# A nanobody built around a phenylalanine of a PIN domain protein

A phenylalanine on a helix was the landmark of this site on a bacterial PIN domain-containing protein. The starting nanobody surrounded its ring with side chains from the framework and all three binding loops, CDR1, CDR2 and CDR3. Every structure and outcome described here came from computational predictions of the interface, and none was measured.

Target sequence: MIAADTSAWVDYSKGVESSCSKHLEAAIFDGSLTMPAPVLFEILSAPGLTKEAEKSILELPRLEITTGFWDRAGRLRRAILKIGLKARSMDCLIAQNCIDHGIGLIASDRDFRHYLKFGLKIV

Starting nanobody: DVQLVESGGGSVQAGGSLRLSCAASGRTSDIYDMAWFRQAPGKEREFVVAIRWSSGSASYADSVKGRFTISVDNAKDTVYLQMNSLKPEDTAVYYCAAADEIPVSRKDIKYWGLGTQVTVSS

A model of the two together, with the target as the first chain:
């Protein structure tokens, strides 16, 4: 199973051809895709989301929030901020959700590299 | 509706090559993506490759990267799958598939051909 960051979904939906959008397409077609809860939140927030796309997205397997997730995510963000690196709240939630499940993340944003030493796998 | 007809299957020895074709007909202007899947006896249908109809950009399963190449001929409404360095593990029925909207899950792949048999003997 594999997950994708919101920017990969945005690129894919706009027809932007990148290594991330191609990896996402392959994961959709082979049925290995799972949805992080924070990514689902961002996708459902899009004003242009069609009813058909929403139905299909809601049917994807999800990375469930586990006991202690919020504490771990908050501490993760603090650790990165303390060393002077960027750590957007949503990126931290996505990273922690994937770390908790041992799931690799399709992402092009270099800020996700800050999470590698905390167990995030970037594909 | 879109209809898909595969051709080019057959028997070949390991290391050999085959070229599959999938001819699309009907409302082909609605096609967004096309794909090849395969199913070996007793196994689940598995993804092989997908191609964006308009751009020709392709995404491959890891098991076929470097050996298989997909292309599209929009003028003929046909996709091709060039299969090189074939292995006995490639033995399967190969299905052409299409989506008429951007797929966000496997269920969004609406159109399927009847399949063409590929047999690779060692």
């Amino acid at each position: 199973m594999i997950a994708a960051d919101t920017s990969a979904w945005v690129d894919y939906s706009k027809g932007v051809e990148s290594s991330c959008s191609k990896h996402l397409e392959a994961a959709i077609f082979d049925g290995s895709l799972t949805m992080p809860a924070p990514v689902l939140f961002e996708i459902l927030s899009a004003p242009g989301l069609t009813k058909e796309a929403e139905k299909s997205i809601l049917e994807l397997p999800r990375l469930e929030i586990t006991t202690g997730f919020w504490d771990r995510a908050g501490r993760l963000r603090r650790a990165i901020l303390k060393i002077g690196l960027k750590a957007r709240s949503m990126d931290c939630l996505i990273a922690q959700n994937c770390i908790d499940h041992g799931i690799g993340l399709i992402a092009s944003d270099r800020d996700f590299r800050h999470y590698l030493k905390f167990g995030l796998k970037i594909v | 509706d879109v209809q898909l007809v595969e051709s080019g299957g057959g028997s070949v020895q390991a290391g050999g090559s085959l070229r599959l074709s999938c001819a699309a007909s009907g409302r082909t202007s609605d096609i967004y993506d096309m794909a090849w899947f395969r199913q070996a006896p007793g196994k689940e249908r598995e993804f092989v490759v997908a191609i964006r109809w308009s751009s020709g950009s392709a995404s491959y399963a890891d098991s076929v990267k470097g050996r298989f190449t997909i292309s599209v001929d929009n003028a003929k409404d046909t996709v091709y799958l060039q299969m090189n360095s074939l292995k006995p593990e490639d033995t399967a029925v190969y299905y052409c598939a299409a989506a008429d909207e951007i797929p966000v899950s496997r269920k969004d792949i609406k159109y399927w051909g009847l399949g063409t048999q590929v047999t690779v003997s060692s």

Numbering ran sequentially along each chain, without an antibody scheme. The landmark, target Phe29, lay against binder Asp33, Ala35, Phe37, Phe47, Ala50, Pro103 and Ile109. CDR2 faced the target's acidic Glu17 and Glu25, while CDR3 reached its Trp9, Tyr12 and the helix bearing Ser56, Ile57 and Glu59. Each mutant was made from, and compared with, the best design up to that point, called the parent sequence.

## The rim and the CDR3 loop

The binder with Ser54Lys + Glu101Ile was predicted to outbind the starting design, and it became the parent sequence. Position 54 in CDR2 made no lasting contact before or after, and position 101 in CDR3 only grazed target Glu52 in either form. Binder Ile102 lost its packing on target Ser13. The contacts did not explain the gain. Both substitutions made the binder more positive, which may have suited this acidic site, but neither was tested alone.

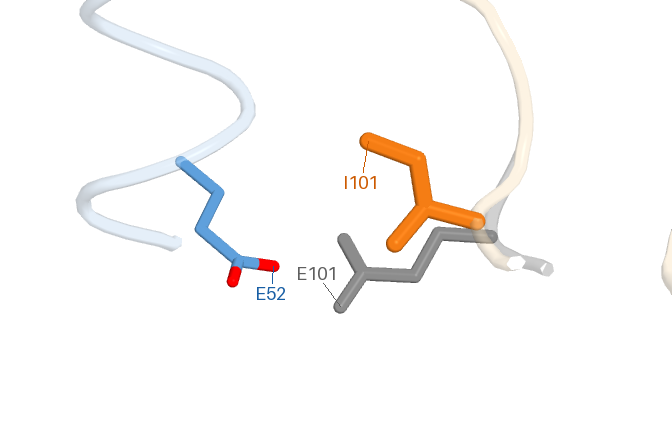
Binder Glu101Ile is shown with the old side chain in gray, the new one in orange and target Glu52 in blue. In every panel, a dashed line is a polar contact in that particular model; the text follows the consensus of the predictions, so the two can differ.

My read on Pro103Phe was a large predicted loss in affinity. This CDR3 proline had rested against target Phe29 while its backbone hydrogen-bonded to target Tyr12. With phenylalanine there, the binder could not be placed reliably. Proline restricts backbone geometry, so the substitution may have disturbed the loop's shape as well as crowding the site. Pro103 stayed.

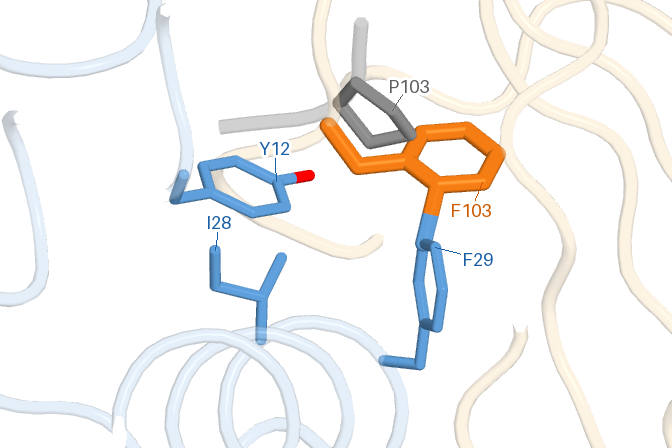
Binder Pro103Phe is shown with target Tyr12, Ile28 and Phe29.

The Ser105Trp variant was expected to lose a great deal of affinity and was discarded. Ser105, further along CDR3, had only brushed target Ile28, Ser56 and Leu60, yet the mutant gave no trustworthy arrangement of the complex. Tryptophan's broad, rigid rings perhaps needed more room than those light contacts implied.

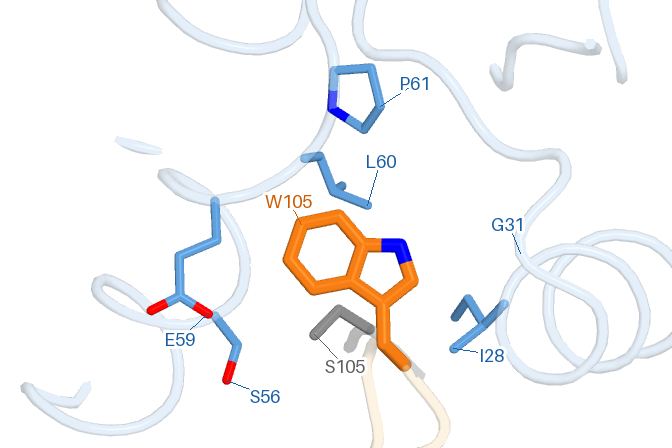
Binder Ser105Trp appears among target Ile28, Gly31, Ser56, Glu59, Leu60 and Pro61.

## CDR2 and the target's glutamates

The binder with Ala50Ser underperformed the parent sequence in predicted affinity. Ala50 in CDR2 had packed against target Glu25 and Phe29. Serine kept the ring contact and hydrogen-bonded to Glu25, while binder Lys107 lost its salt bridge to target Glu59. A hydroxyl must shed water to enter an interface, and beside Phe29 the new bond may not have repaid that cost. Alanine was retained.

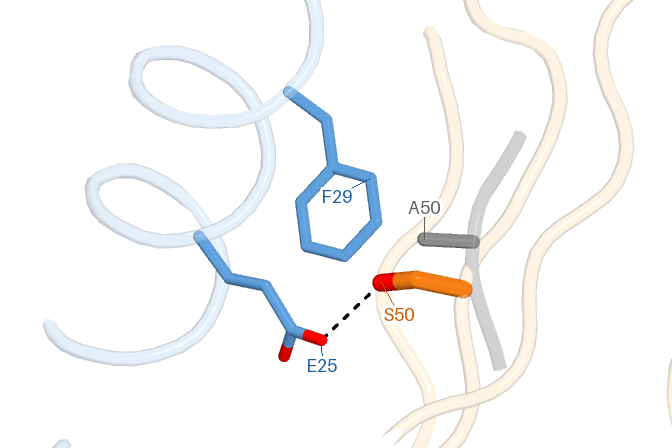
Binder Ala50Ser is drawn beside target Glu25 and Phe29.

For Ser55Asp, the prediction pointed to a loss in affinity, so serine stayed. Ser55 in CDR2 had lightly touched target Glu17. Aspartate found no stable partner, and neighboring binder Ser57 lost its packing on Glu17. Binder Arg106 gained a hydrogen bond to the backbone of target Asp30 and contact with Gly31, evidently without compensating. Repulsion between the new carboxylate and Glu17 was a plausible cause.

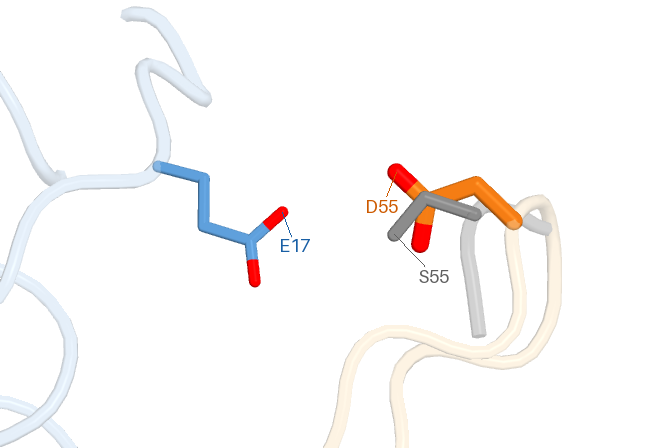
Binder Ser55Asp is shown with target Glu17.

## CDR3 beside Phe29 and Ile28

The Ala99Thr variant gained modelled affinity and became the parent sequence. Ala99, at the base of CDR3, had made no consistent contact, whereas threonine reached target Phe29. Its slightly larger, branched side chain probably filled space beside the ring. Binder Arg106 also gained a backbone-to-backbone hydrogen bond with target Ile28. The salt bridge from binder Lys107 to target Glu59 disappeared here too, suggesting that it was dispensable.

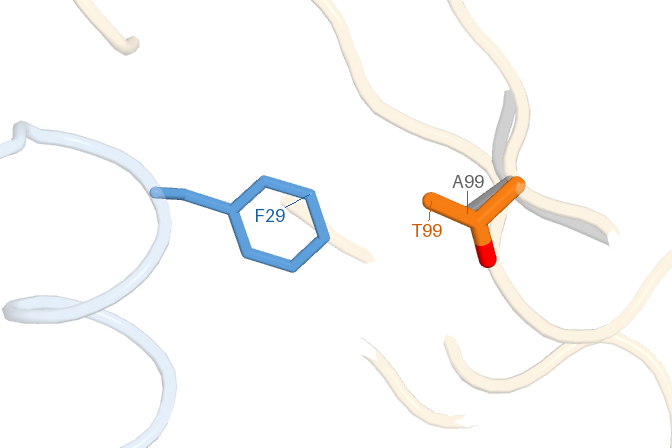
Binder Ala99Thr is drawn with target Phe29.

The binder with Ser105His was predicted to match the parent sequence and was not adopted. Where serine had skimmed the surface, histidine packed against target Ser56, Glu59 and Leu60, but binder Arg106 lost its backbone bond to target Ile28. These changes may have cancelled out. The position thus accommodated a smaller ring than tryptophan's, without benefiting from it.

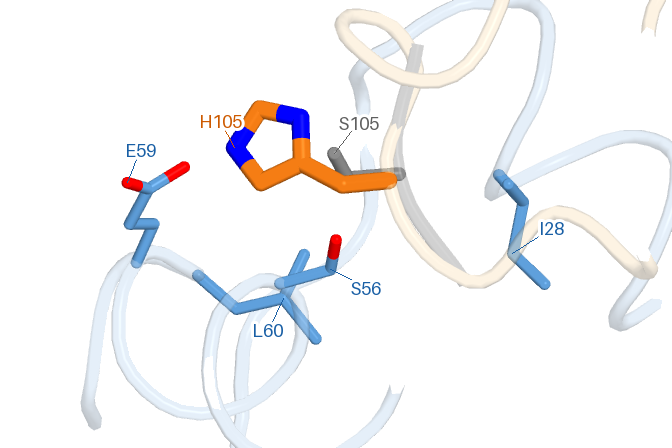
Binder Ser105His appears with target Ile28, Ser56, Glu59 and Leu60.

I read Arg106Phe as probably making no real difference to computed affinity, and arginine stayed. Both residues formed the same backbone-to-backbone hydrogen bond with target Ile28. Because that bond used no side-chain atoms, it could plausibly survive even an exchange of charged for aromatic chemistry.

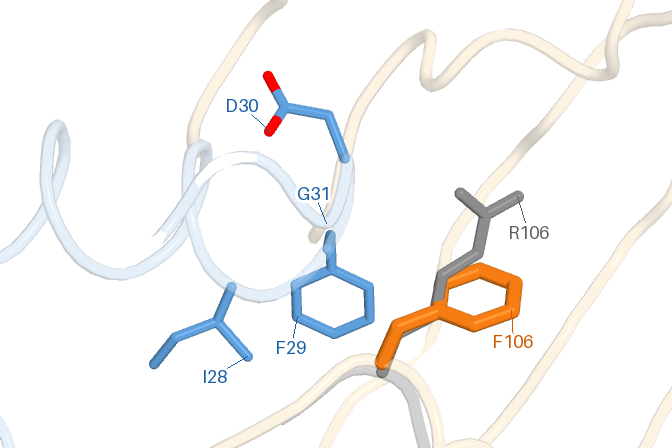
Binder Arg106Phe is shown with target Ile28, Phe29, Asp30 and Gly31.

## CDR1 and CDR2 around Glu25 and Glu17

The Asp33Leu variant was expected to keep the affinity of the parent sequence and was set aside. Asp33 in CDR1 had touched target Phe29 while holding its negative charge near target Glu25. Leucine removed that charge and kept the packing. Elsewhere, binder Lys107 regained its salt bridge to target Glu59, but binder Ala35 lost contact with Phe29 and binder Arg106 lost its bond to target Ile28. Relieving the repulsion with a nonpolar residue was apparently not enough.

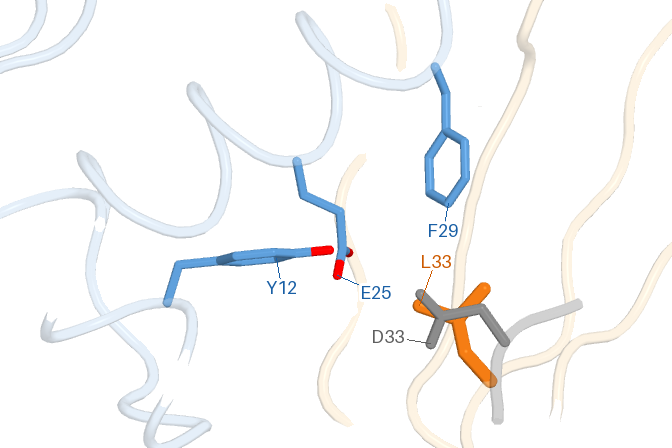
Binder Asp33Leu is drawn with target Tyr12, Glu25 and Phe29.

The binder with Ser55Lys matched the parent sequence in modelled affinity, so serine remained. By this stage Ser55 had no persistent contact, and lysine only grazed target Glu17. Although a negative charge had been unfavorable here, a positive one formed no salt bridge, perhaps because the flexible side chain stayed mostly in water.

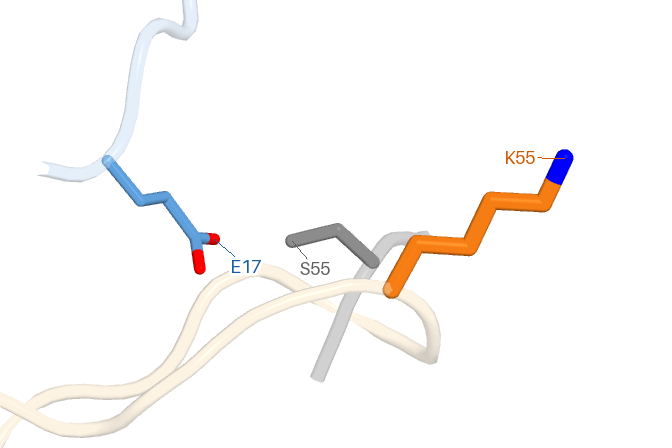
Binder Ser55Lys appears with target Glu17.

My read on Asp33His was a predicted gain in affinity, and this mutant became the parent sequence. Histidine preserved the packing on target Phe29 and replaced the like-charge pairing with a hydrogen bond to target Glu25. Binder Arg106 added a hydrogen bond to the backbone of target Asp30 and packing on Gly31. Since leucine had also removed the charge without helping, histidine's advantage probably lay in serving both the aromatic and the acidic neighbor.

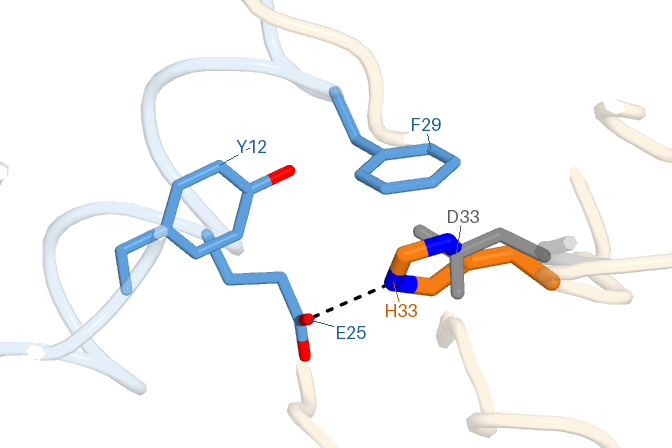
Binder Asp33His is shown with target Tyr12, Glu25 and Phe29.

The Met34Val variant kept about the same computed affinity and was not carried forward. Neither residue at this CDR1 position engaged the target steadily. This side chain usually points into a nanobody's core, which could explain the indifference despite its place between residues touching target Phe29.

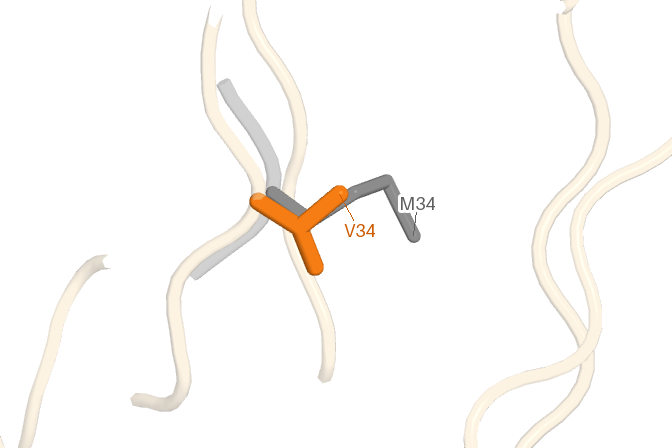
Binder Met34Val is shown with no target residue close enough to draw.

The binder with Arg52Phe was predicted to fall far short of the parent sequence and was rejected. Arg52 in CDR2 had formed a salt bridge with target Glu25, whereas phenylalanine merely lay against it, probably leaving the carboxylate poorly compensated. Binder Arg106 also traded its bonds to the backbones of target Ile28 and Asp30 for one to that of Phe29. The bridge from binder Lys107 to target Glu59 returned without rescuing the mutant.

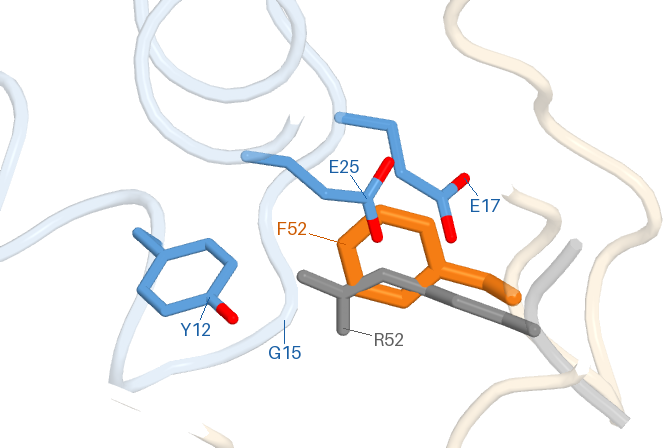
Binder Arg52Phe is drawn with target Tyr12, Gly15, Glu17 and Glu25.

For Arg52Lys, the prediction suggested no real difference in affinity, and arginine stayed. Lysine formed a salt bridge with target Glu17 in place of arginine's bridge with Glu25. The position therefore seemed to need a positive charge paired with a nearby glutamate, with either partner serving.

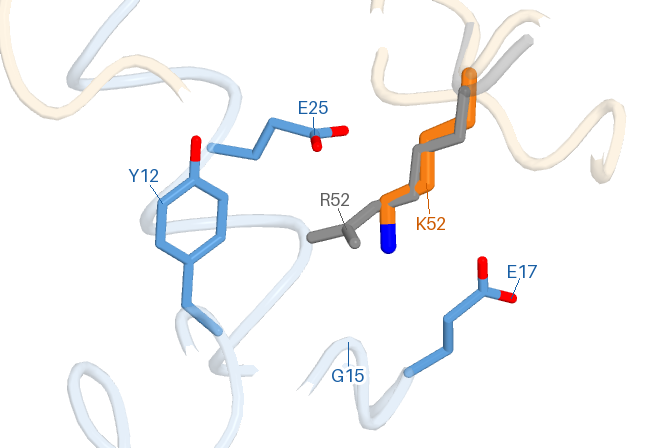
Binder Arg52Lys appears with target Tyr12, Gly15, Glu17 and Glu25.

## The Phe29 pocket and its surroundings

The Ala35Leu + Ser105Arg variant lost predicted affinity, and neither substitution was kept. Leu35 in CDR1 touched target Phe29 as alanine had, but binder Phe37 and Thr99 lost contact with the ring. Arg105 replaced serine's glancing contacts with packing on target Ser56 and Glu59 and a salt bridge to the latter. Binder Arg52 gained contacts with target Gly15 and Glu17, while binder Ser57 lost its hydrogen bond to Glu17. Leucine may have crowded the pocket, though the paired change left the cause uncertain.

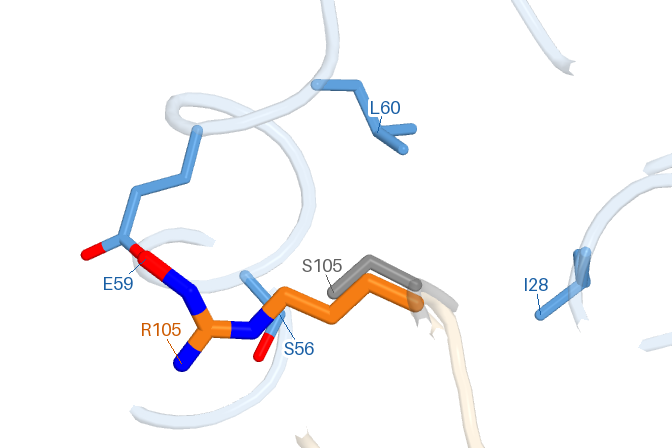
Binder Ser105Arg is shown with target Ile28, Ser56, Glu59 and Leu60.

The binder with His33Asp + Ala58Thr badly underperformed the parent sequence in modelled affinity and was dropped. Aspartate still touched target Phe29, but a like charge again replaced the hydrogen bond to target Glu25, and binder Arg106 lost its bond to the backbone of target Asp30. Position 58 in CDR2 only brushed target Lys22 in either form. Undoing the earlier histidine gain probably explained part of the loss, while threonine's own effect was never tested alone.

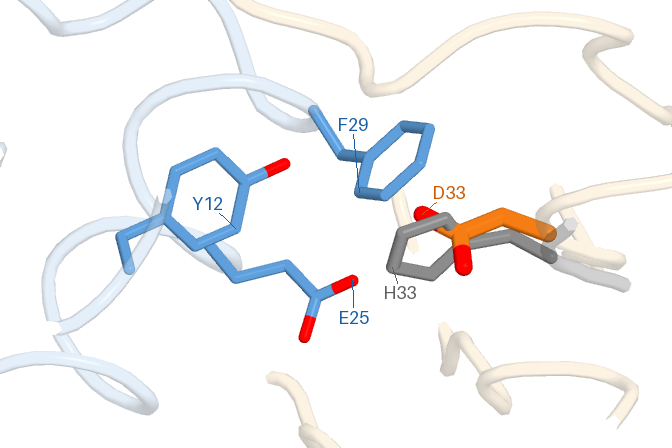
Binder His33Asp is drawn with target Tyr12, Glu25 and Phe29.

I read Arg52Ser as a loss in computed affinity, so arginine again remained. The short, neutral serine gave up the salt bridge to target Glu25 and held no contact in its place, supporting the case for a positive charge. The penalty was milder than with phenylalanine, perhaps because serine left room for water to reach the glutamate.

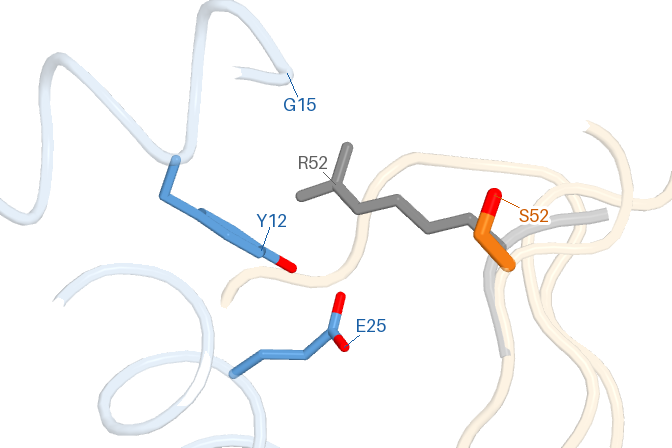
Binder Arg52Ser appears with target Tyr12, Gly15 and Glu25.

The Tyr32His variant was predicted to gain affinity and was carried forward. Neither residue at this CDR1 position made a steady contact with the target, although binder Ser59 gained packing against target Lys22. An indirect effect on loop shape was possible, but the contacts gave no clear explanation.

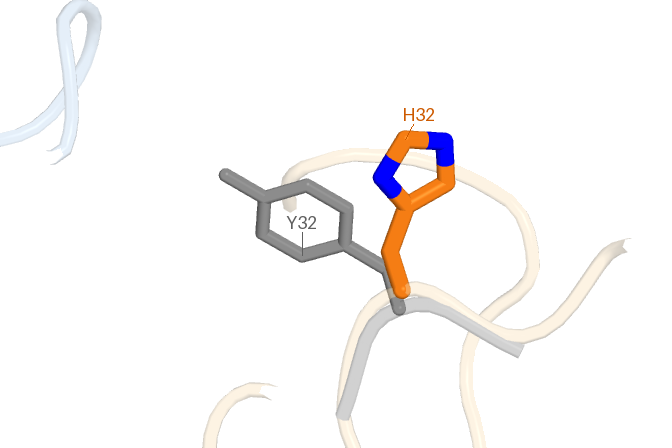
Binder Tyr32His is shown without target residues, none being near enough to draw.

## What the site around Phe29 asked of a binder

The Tyr32His mutant was the best design overall, with a predicted affinity far above that of the start and a confidently modelled interface. It carried Tyr32His + Asp33His + Ser54Lys + Ala99Thr + Glu101Ile.

Final nanobody: DVQLVESGGGSVQAGGSLRLSCAASGRTSDIHHMAWFRQAPGKEREFVVAIRWKSGSASYADSVKGRFTISVDNAKDTVYLQMNSLKPEDTAVYYCAATDIIPVSRKDIKYWGLGTQVTVSS

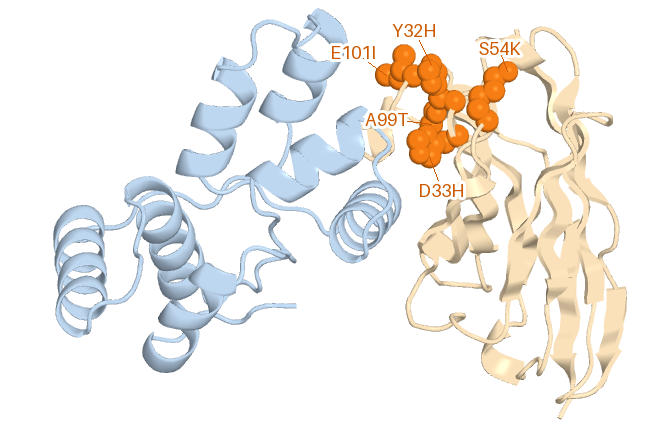
The whole final complex is shown with the target in pale blue, the binder in pale orange and the side chains that differ from the start as orange spheres.

The predictions favored a close, largely nonpolar enclosure for target Phe29. The binder supplied small residues at Ala35 and Ala50, aromatic framework residues at Phe37 and Phe47, and further packing from Thr99, Pro103 and Ile109. Beside the target's glutamates, they favored a residue at binder position 33 that could both pack and hydrogen-bond, as histidine did, and arginine or lysine at position 52.

Other contacts were never varied. Binder Ser57 and Ser59 offered hydrogen bonds to target Glu17 and Glu25, respectively. In CDR3, hydrophobic Ile102 covered target Tyr12, Val104 lay against target Trp9, Ser56 and Ile57, and Asp108 hydrogen-bonded to Ser56.

On the binder, the predictions argued against acidic residues at 33 and 55, neutral ones at 52, serine at 50, phenylalanine in place of Pro103, tryptophan at 105 and, less certainly, extra bulk at 35. An added hydrogen bond or salt bridge did not by itself ensure better predicted binding. The favored designs kept target Phe29 snugly enclosed while giving the glutamates beside it suitable partners.